# A nanobody against high-potential iron-sulfur protein

Target, high-potential iron-sulfur protein: MNNSRRQFVVSSLCVAASTMLVRPAHAADDPMLSETDAQARSLGYVSDAAKVDKAKYSAYTQGQSCGTCSLFQPDPDAKAGHCLIFSGKRVAAAGWCSSYSNM

Starting nanobody, numbered sequentially along the chain: DVQLVESGGGLVQAGGSLRLSCAASGFTSYPSDDYWGRQAPGKGREWVSDISAKDDGTYYASSVKGRFTISRDNAKNTLYLQMNNLKPEDTALYYCVKVFFRGLIAIEIVWGQGTQVTVSS

Backbone model:
């Protein structure tokens, strides 16, 4: 019964079944921000602060990272988390971007 | 000169509900990402929920999924958080944040002062 209904749904609703399974709207499984993302590039985001282009971002100082940023909301393991700048994405705690703040 | 003022906090029994509001005052024509965060005594800030400026997509921390609902009314410049089935661990100062964009660039970040939510057992 489930196999027949699922097979009929898959052949007629492959796109719908995929969309139902692919995108839960909740935060625990949000993707990591890519350094090639257009917003990430515009803000100079790197997943490792050691890679900051200091010639372009002369305000960068050692010790700045997402993990020490006031905009960062860590995951339980503290290696990644959410950033207020990048809605719907997670950032690396070792990363950095030009919106860094340690209020 | 955008200012954010939260309201709707208070004391509520476990299992109860509250609706928080975040009213924006001042002038801006820029789109924003809107956030709710919270801070319990002696703890760091915790992201709770947000709405994206790009597609109105909503996102929630796992600790509040299915209990909290974020929404906004752009005509009234007001962000909301409906909190249902409240638990003592939800006790915190709740604050809103708006991040304004020009294109892909965050041009201004505005923080509210917060509204206290206390959930008694």
């Amino acid at each position: 019964m489930n196999n027949s209904r699922r097979q009929f749904v898959v052949s007629s609703l492959c796109v719908a079944a995929s969309t139902m399974l692919v995108r839960p709207a909740h935060a625990a499984d949000d993707p990591m921000l890519s350094e090639t993302d257009a917003q990430a590039r515009s803000l100079g985001y790197v997943s490792d602060a050691a890679k900051v282009d200091k010639a372009k971002y002369s305000a960068y100082t050692q010790g700045q990272s997402c993990g020490t940023c006031s905009l960062f909301q860590p995951d339980p393991d503290a290696k990644a988390g959410h950033c207020l700048i990048f809605s719907g994405k997670r950032v690396a705690a070792a990363g950095w971007c030009s919106s860094y703040s340690n209020m | 000169d955008v200012q954010l003022v939260e309201s709707g906090g208070g004391l509520v029994q476990a299992g109860g509900s509250l609706r928080l509001s975040c009213a924006a005052s001042g002038f801006t024509s820029y789109p924003s990402d809107d956030y709710w965060g919270r801070q319990a005594p002696g703890k760091g800030r915790e992201w709770v929920s947000d709405i994206s400026a790009k597609d109105d997509g909503t996102y929630y921390a796992s600790s509040v999924k299915g209990r909290f609902t974020i929404s906004r009314d752009n005509a009234k410049n007001t962000l909301y958080l409906q909190m249902n089935n409240l638990k003592p661990e939800d006790t915190a100062l709740y604050y809103c944040v708006k991040v304004f964009f020009r294109g892909l660039i965050a041009i201004e970040i505005v923080w509210g002062q917060g509204t206290q939510v206390t959930v008694s057992s």

All structures and outcomes were computed, so each verdict came from a prediction rather than an assay.

## Positions across the three CDRs

The first trial, K54S, replaced the binder's CDR2 Lys54, which had no lasting contact with the target. The model expected binding to fall and could not place the variant reliably. The contacts did not explain the loss. The starting design remained the parent sequence, the best so far, which only an improvement would replace.

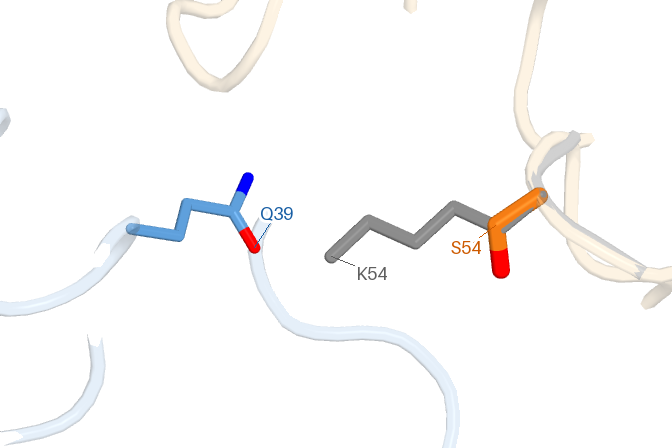
K54S and target Gln39, with the old side chain in gray, the new one in orange and target residues in blue. The close-ups each come from a single predicted structure, whose polar contacts are dashed; the text follows the consensus of the predictions, so the two can differ.

Y30G removed the ring of CDR1 Tyr30, which also lacked a consistent target partner. The change left an about equally good predicted binder and was not kept. Gly30 likewise made no regular contact, suggesting that the ring was dispensable, while binder Tyr35 gained a hydrogen bond to the backbone of target Cys83.

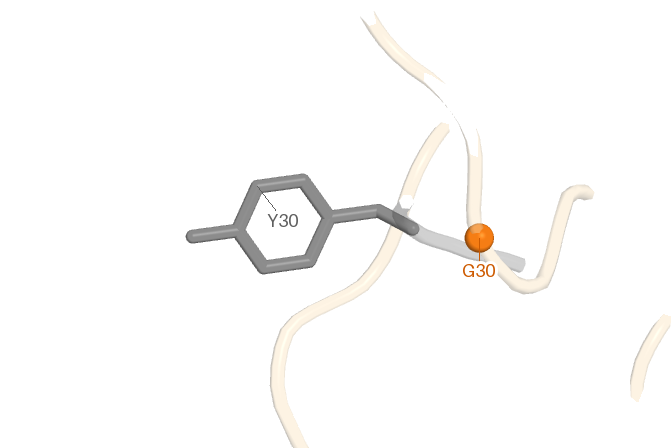
Y30G, with no target residue near enough to be drawn.

L104S altered CDR3 Leu104, which lay against Ala38 and Gln39 in a target helix and hydrogen-bonded to Gln39 through its backbone. Introducing serine lowered the predicted affinity. No dependable binding arrangement emerged, probably because a small polar side chain could not cover the helix as leucine had.

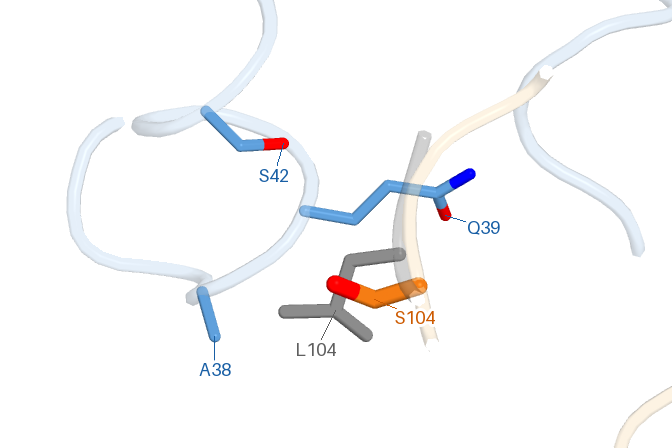
L104S beside target Ala38, Gln39 and Ser42.

D33T exchanged CDR1 Asp33, which rested against target Ser87, for threonine. Following the change, the complex showed improved predicted binding, and the variant became the parent sequence. The nanobody shifted, and Thr33 only grazed Ser87. The gain may have come from removing a charge that was costly to shield from water.

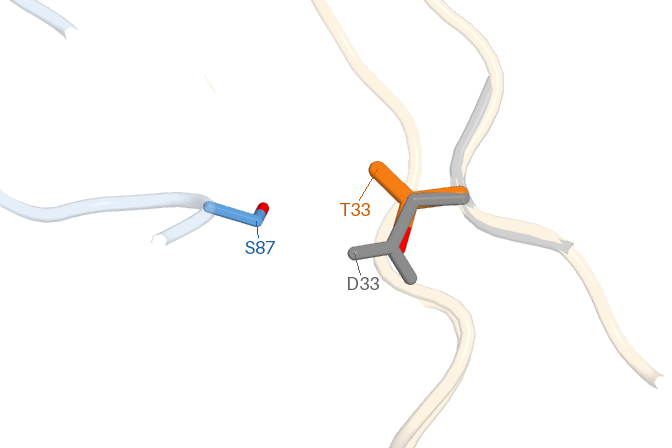
D33T next to target Ser87.

## Around target Leu71 and the Leu84 to Gly88 loop

I109V shortened CDR3 Ile109, which sat against target Leu71. For this change, the model expected binding to hold, and the parent sequence kept isoleucine. Val109 still reached Leu71, so either branched hydrophobic side chain appeared sufficient.

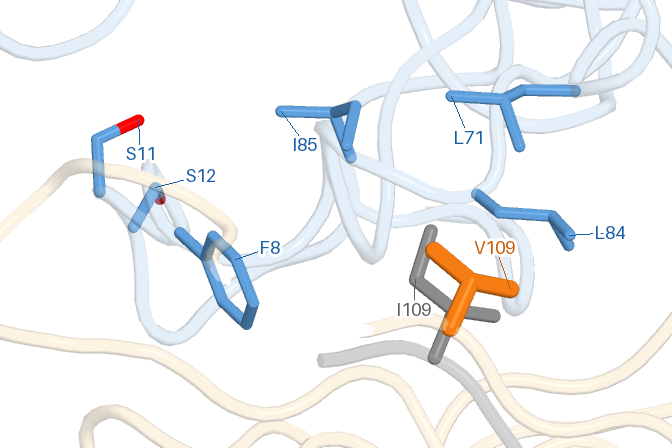
I109V among target residues including Leu71, Leu84 and Ile85.

A106G took the methyl group from CDR3 Ala106, which only brushed target Ile85. It left the nanobody a weaker predicted binder. Gly106 had no stable contact, the nanobody moved, and its Leu104 lost both the packing against target Ala38 and Gln39 and the hydrogen bond to Gln39. Glycine allows more backbone conformations and may have loosened the loop that positioned Leu104.

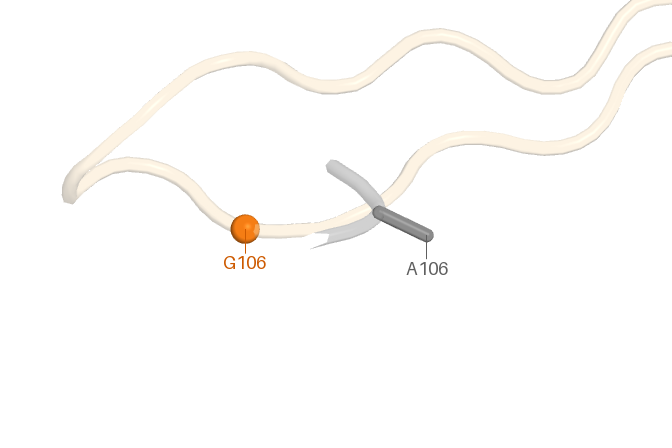
A106G, with no target residue within drawing distance.

F101W enlarged CDR3 Phe101, which was in light contact with target Gln39 and Ile85. Introducing tryptophan sharply lowered the computed affinity, and the model found no convincing placement for the nanobody. The larger double ring may not have fitted the space that phenylalanine occupied.

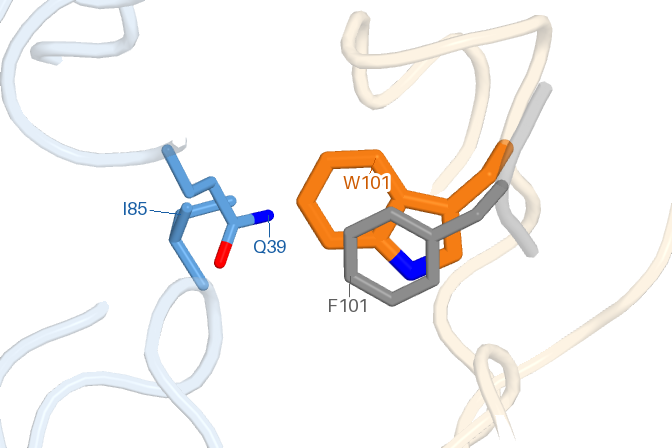
F101W with target Gln39 and Ile85.

V97F put an aromatic ring in place of CDR3 Val97, which pressed against target Leu84. Following the change, the complex showed severely impaired predicted binding and an uncertain geometry. Several binder side chains gathered around Leu84, so phenylalanine probably overcrowded the cluster.

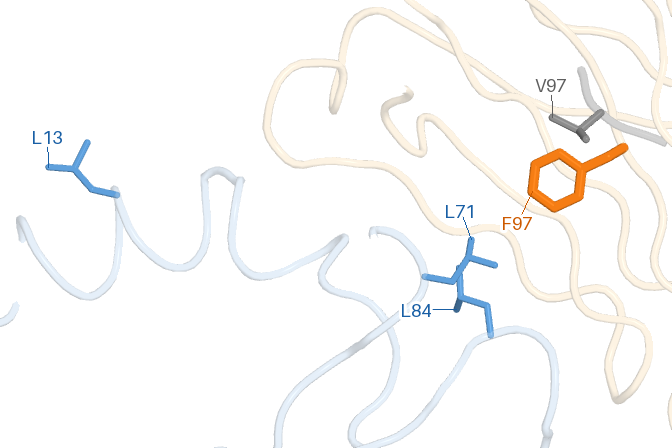
V97F with target Leu13, Leu71 and Leu84.

Y59T replaced CDR2 Tyr59, which lay over target Gly88. For this change, the model expected binding to fall. Thr59 only skimmed target Asp30 and Gly88, the nanobody shifted, and its Leu104 lost contact with target Ser42. Glycine leaves the backbone exposed, and a flat ring probably covered that surface better than a short branched side chain.

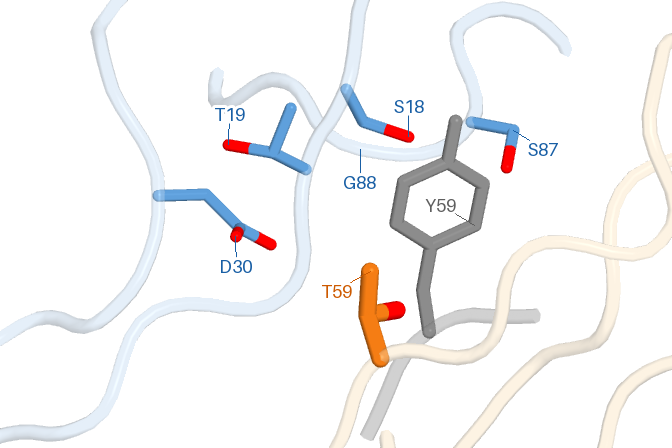
Y59T near target residues including Asp30, Ser87 and Gly88.

F101R placed arginine where binder Phe101 lightly met target Gln39 and Ile85. It left the nanobody a much weaker predicted binder, with no reliable position on the target. A flexible, charged side chain was probably a poor substitute for a nonpolar ring beside isoleucine.

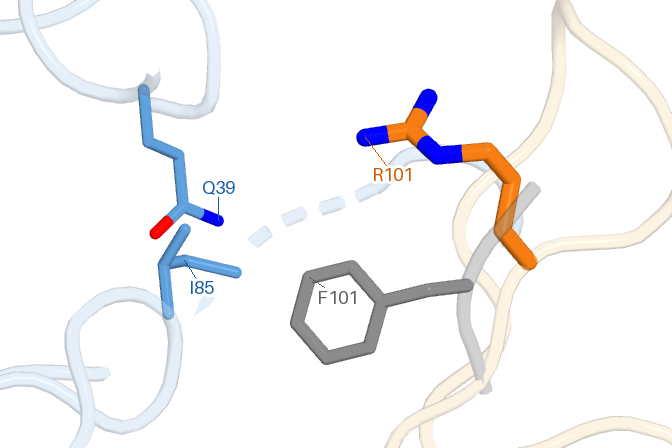
F101R with target Gln39 and Ile85.

## CDR1 and CDR2 near target Ser87 and Gly88

T33N changed binder Thr33, which had only a marginal contact with target Ser87. Introducing asparagine raised the predicted affinity, and the change entered the parent sequence. Asn33 hydrogen-bonded to the backbone of target Leu84 and Ile85, while the nanobody shifted and its Trp47 lost a backbone hydrogen bond to target Gln73. A neutral amide can both donate and accept hydrogen bonds, and its match to the exposed loop backbone apparently outweighed that loss.

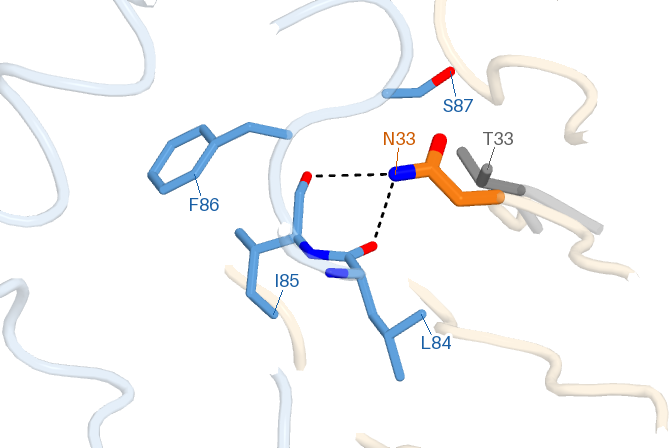
T33N alongside target Leu84, Ile85, Phe86 and Ser87.

S52Q lengthened CDR2 Ser52, which just reached target Ser87. Following the change, the modelled complex showed impaired binding. Gln52 hydrogen-bonded to Ser87 and lay against target His26, but the nanobody sat in a different orientation. The longer side chain may have gained its contacts at the expense of the overall fit.

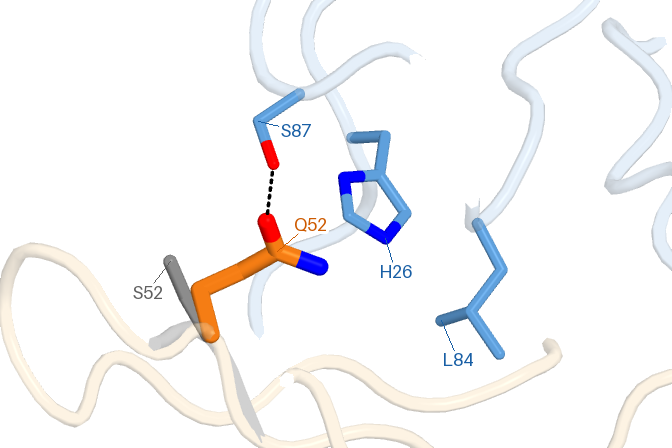
S52Q with target His26, Leu84 and Ser87.

Y59S substituted serine for the binder tyrosine covering target Gly88. The model expected binding to fall. Ser59 made only glancing contact with target Asp30 and Gly88, as threonine had, suggesting that a hydroxyl group on a short side chain could not replace the ring.

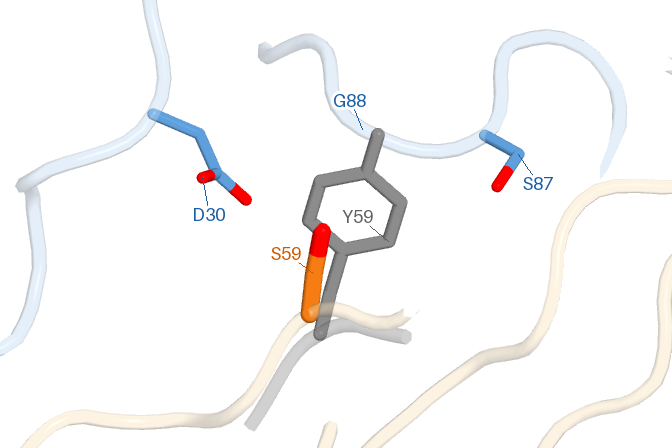
Y59S near target Asp30, Ser87 and Gly88.

Y59H exchanged the same tyrosine over target Gly88 for histidine. It left an about equally good predicted binder, and Tyr59 stayed in the parent sequence. His59 preserved the packing against Gly88. Taken with the threonine and serine trials, this pointed to a flat ring as the useful feature.

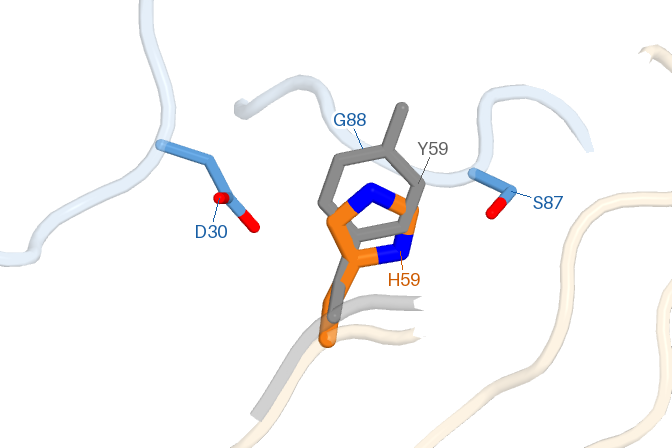
Y59H near target Asp30, Ser87 and Gly88.

D50N neutralized CDR2 Asp50, a hydrogen-bond partner of target Ser87. Introducing the amide lowered the computed affinity. Yet Asn50 still bonded to Ser87, and binder Trp47 regained its backbone hydrogen bond to target Gln73, so the contacts alone did not explain the decline. A carboxylate may have been the stronger acceptor for the serine.

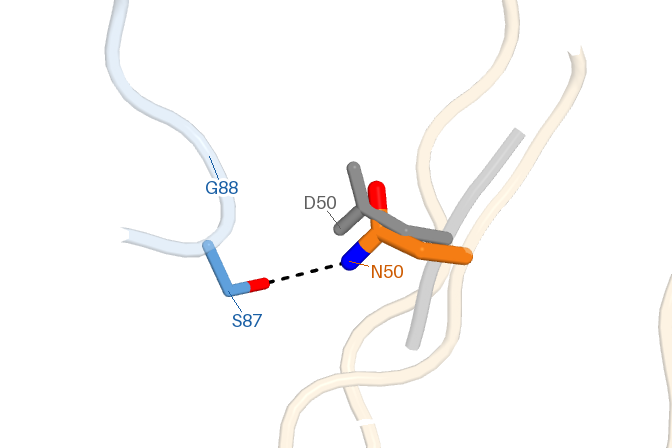
D50N beside target Ser87 and Gly88.

## Along the target's Gln39 helix and Ile85 loop

F101Q replaced binder Phe101, which by then rested against target Ile85. The change left a far weaker predicted binder. Gln101 hydrogen-bonded to target Gln39 and the Ile85 backbone, and binder Ile107 came against Ile85. However, the nanobody shifted and lost the hydrogen bonds from its Tyr95 to target Gln73 and from its Leu104 backbone to Gln39. Together with tryptophan and arginine, glutamine suggested that both the size and the nonpolar character of phenylalanine mattered.

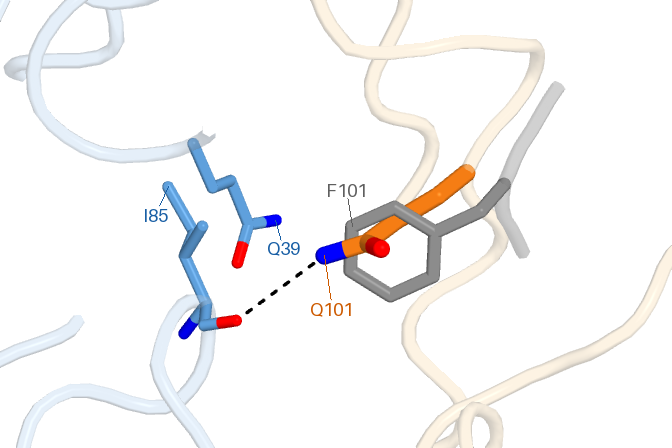
F101Q with target Gln39 and Ile85.

L104F enlarged binder Leu104, which contacted target Ala38, Gln39 and Ser42 and made a backbone hydrogen bond to Gln39. For this change, the model expected binding to rise, and the variant became the parent sequence. Phe104 kept all of those interactions. Its broader nonpolar face probably covered the helix more fully, consistent with the loss predicted for serine.

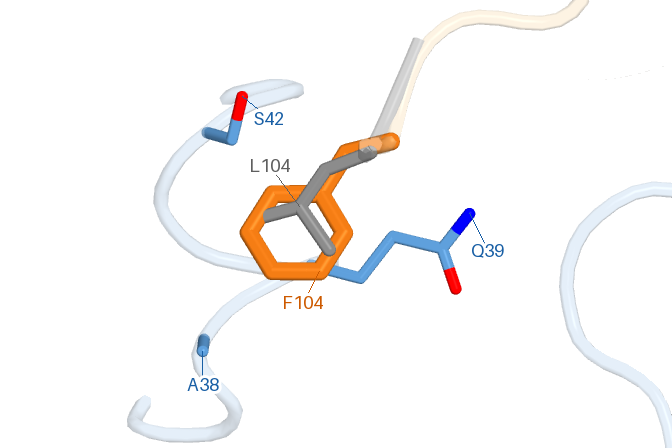
L104F beside target Ala38, Gln39 and Ser42.

N33Y replaced binder Asn33, which hydrogen-bonded to the backbone of target Leu84 and Ile85. Following the change, the complex showed greatly impaired predicted binding and could not be modelled with confidence. Tyrosine lacked the amide and was probably too bulky for a site that had accommodated aspartate, threonine and asparagine.

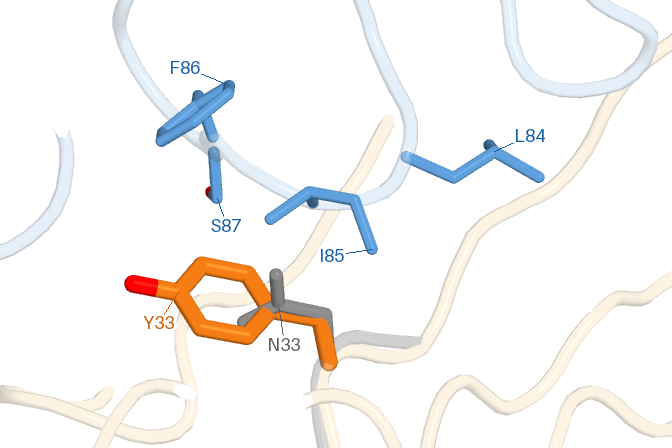
N33Y alongside target Leu84, Ile85, Phe86 and Ser87.

D50S shortened binder Asp50, which hydrogen-bonded to target Ser87. Introducing serine steeply lowered the predicted affinity. The nanobody adopted another orientation, in which Ser50 bonded to target Gln73 instead. Serine gave up both charge and reach, which may explain why it cost more than asparagine had.

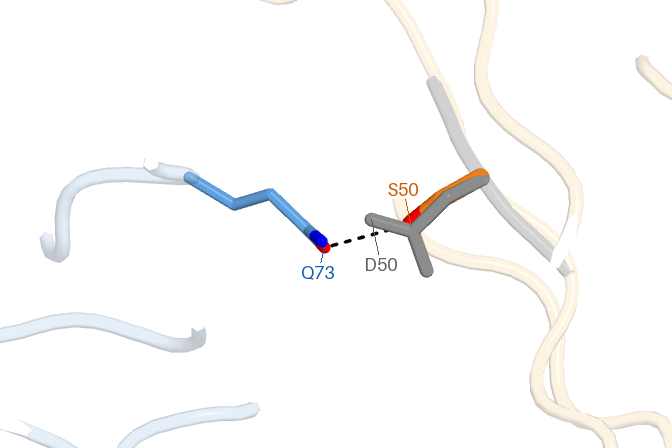
D50S with target Gln73.

## The whole interface

The best design carried D33N + L104F, with position 33 reached by way of threonine. It was predicted to bind far better than the starting nanobody, and its interface was modelled with confidence.

Final sequence: DVQLVESGGGLVQAGGSLRLSCAASGFTSYPSNDYWGRQAPGKGREWVSDISAKDDGTYYASSVKGRFTISRDNAKNTLYLQMNNLKPEDTALYYCVKVFFRGFIAIEIVWGQGTQVTVSS

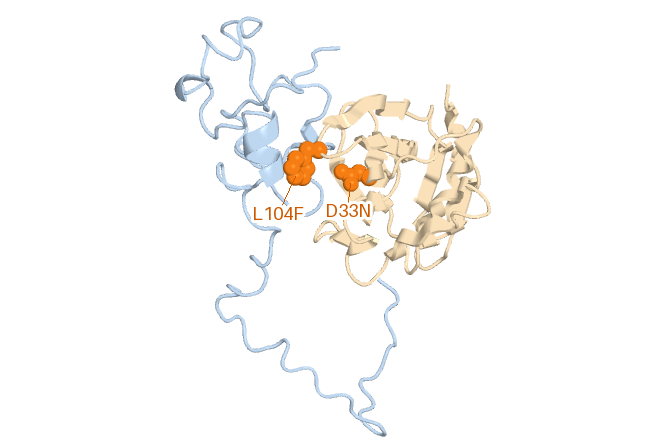
The final complex, with the target in pale blue, the binder in pale orange and side chains that differ from the start as orange spheres.

The predictions favored a binder that enclosed target Leu84 with Tyr35, Val97, Val99 and Trp111, and met the nearby backbone with hydrogen bonds from Tyr35 and a compact amide at position 33. Binder Trp47 and Tyr95 engaged target Gln73, although neither was varied.

Elsewhere on the binder, the predictions favored aspartate at position 50 for target Ser87, a tyrosine or histidine ring at 59 over Gly88, and isoleucine or valine at 109 against Leu71. They preferred phenylalanine both at 101, beside target Ile85, and at 104, across the helix bearing Ala38, Gln39 and Ser42.

They disfavored bulky replacements at binder positions 33, 52 and 97, small polar side chains at 59 and 104, loss of the charge at 50, and every substitute tried at 101. Glycine at 106 and serine at 54 also lowered predicted binding, so having little contact with the target did not make a residue safe to change.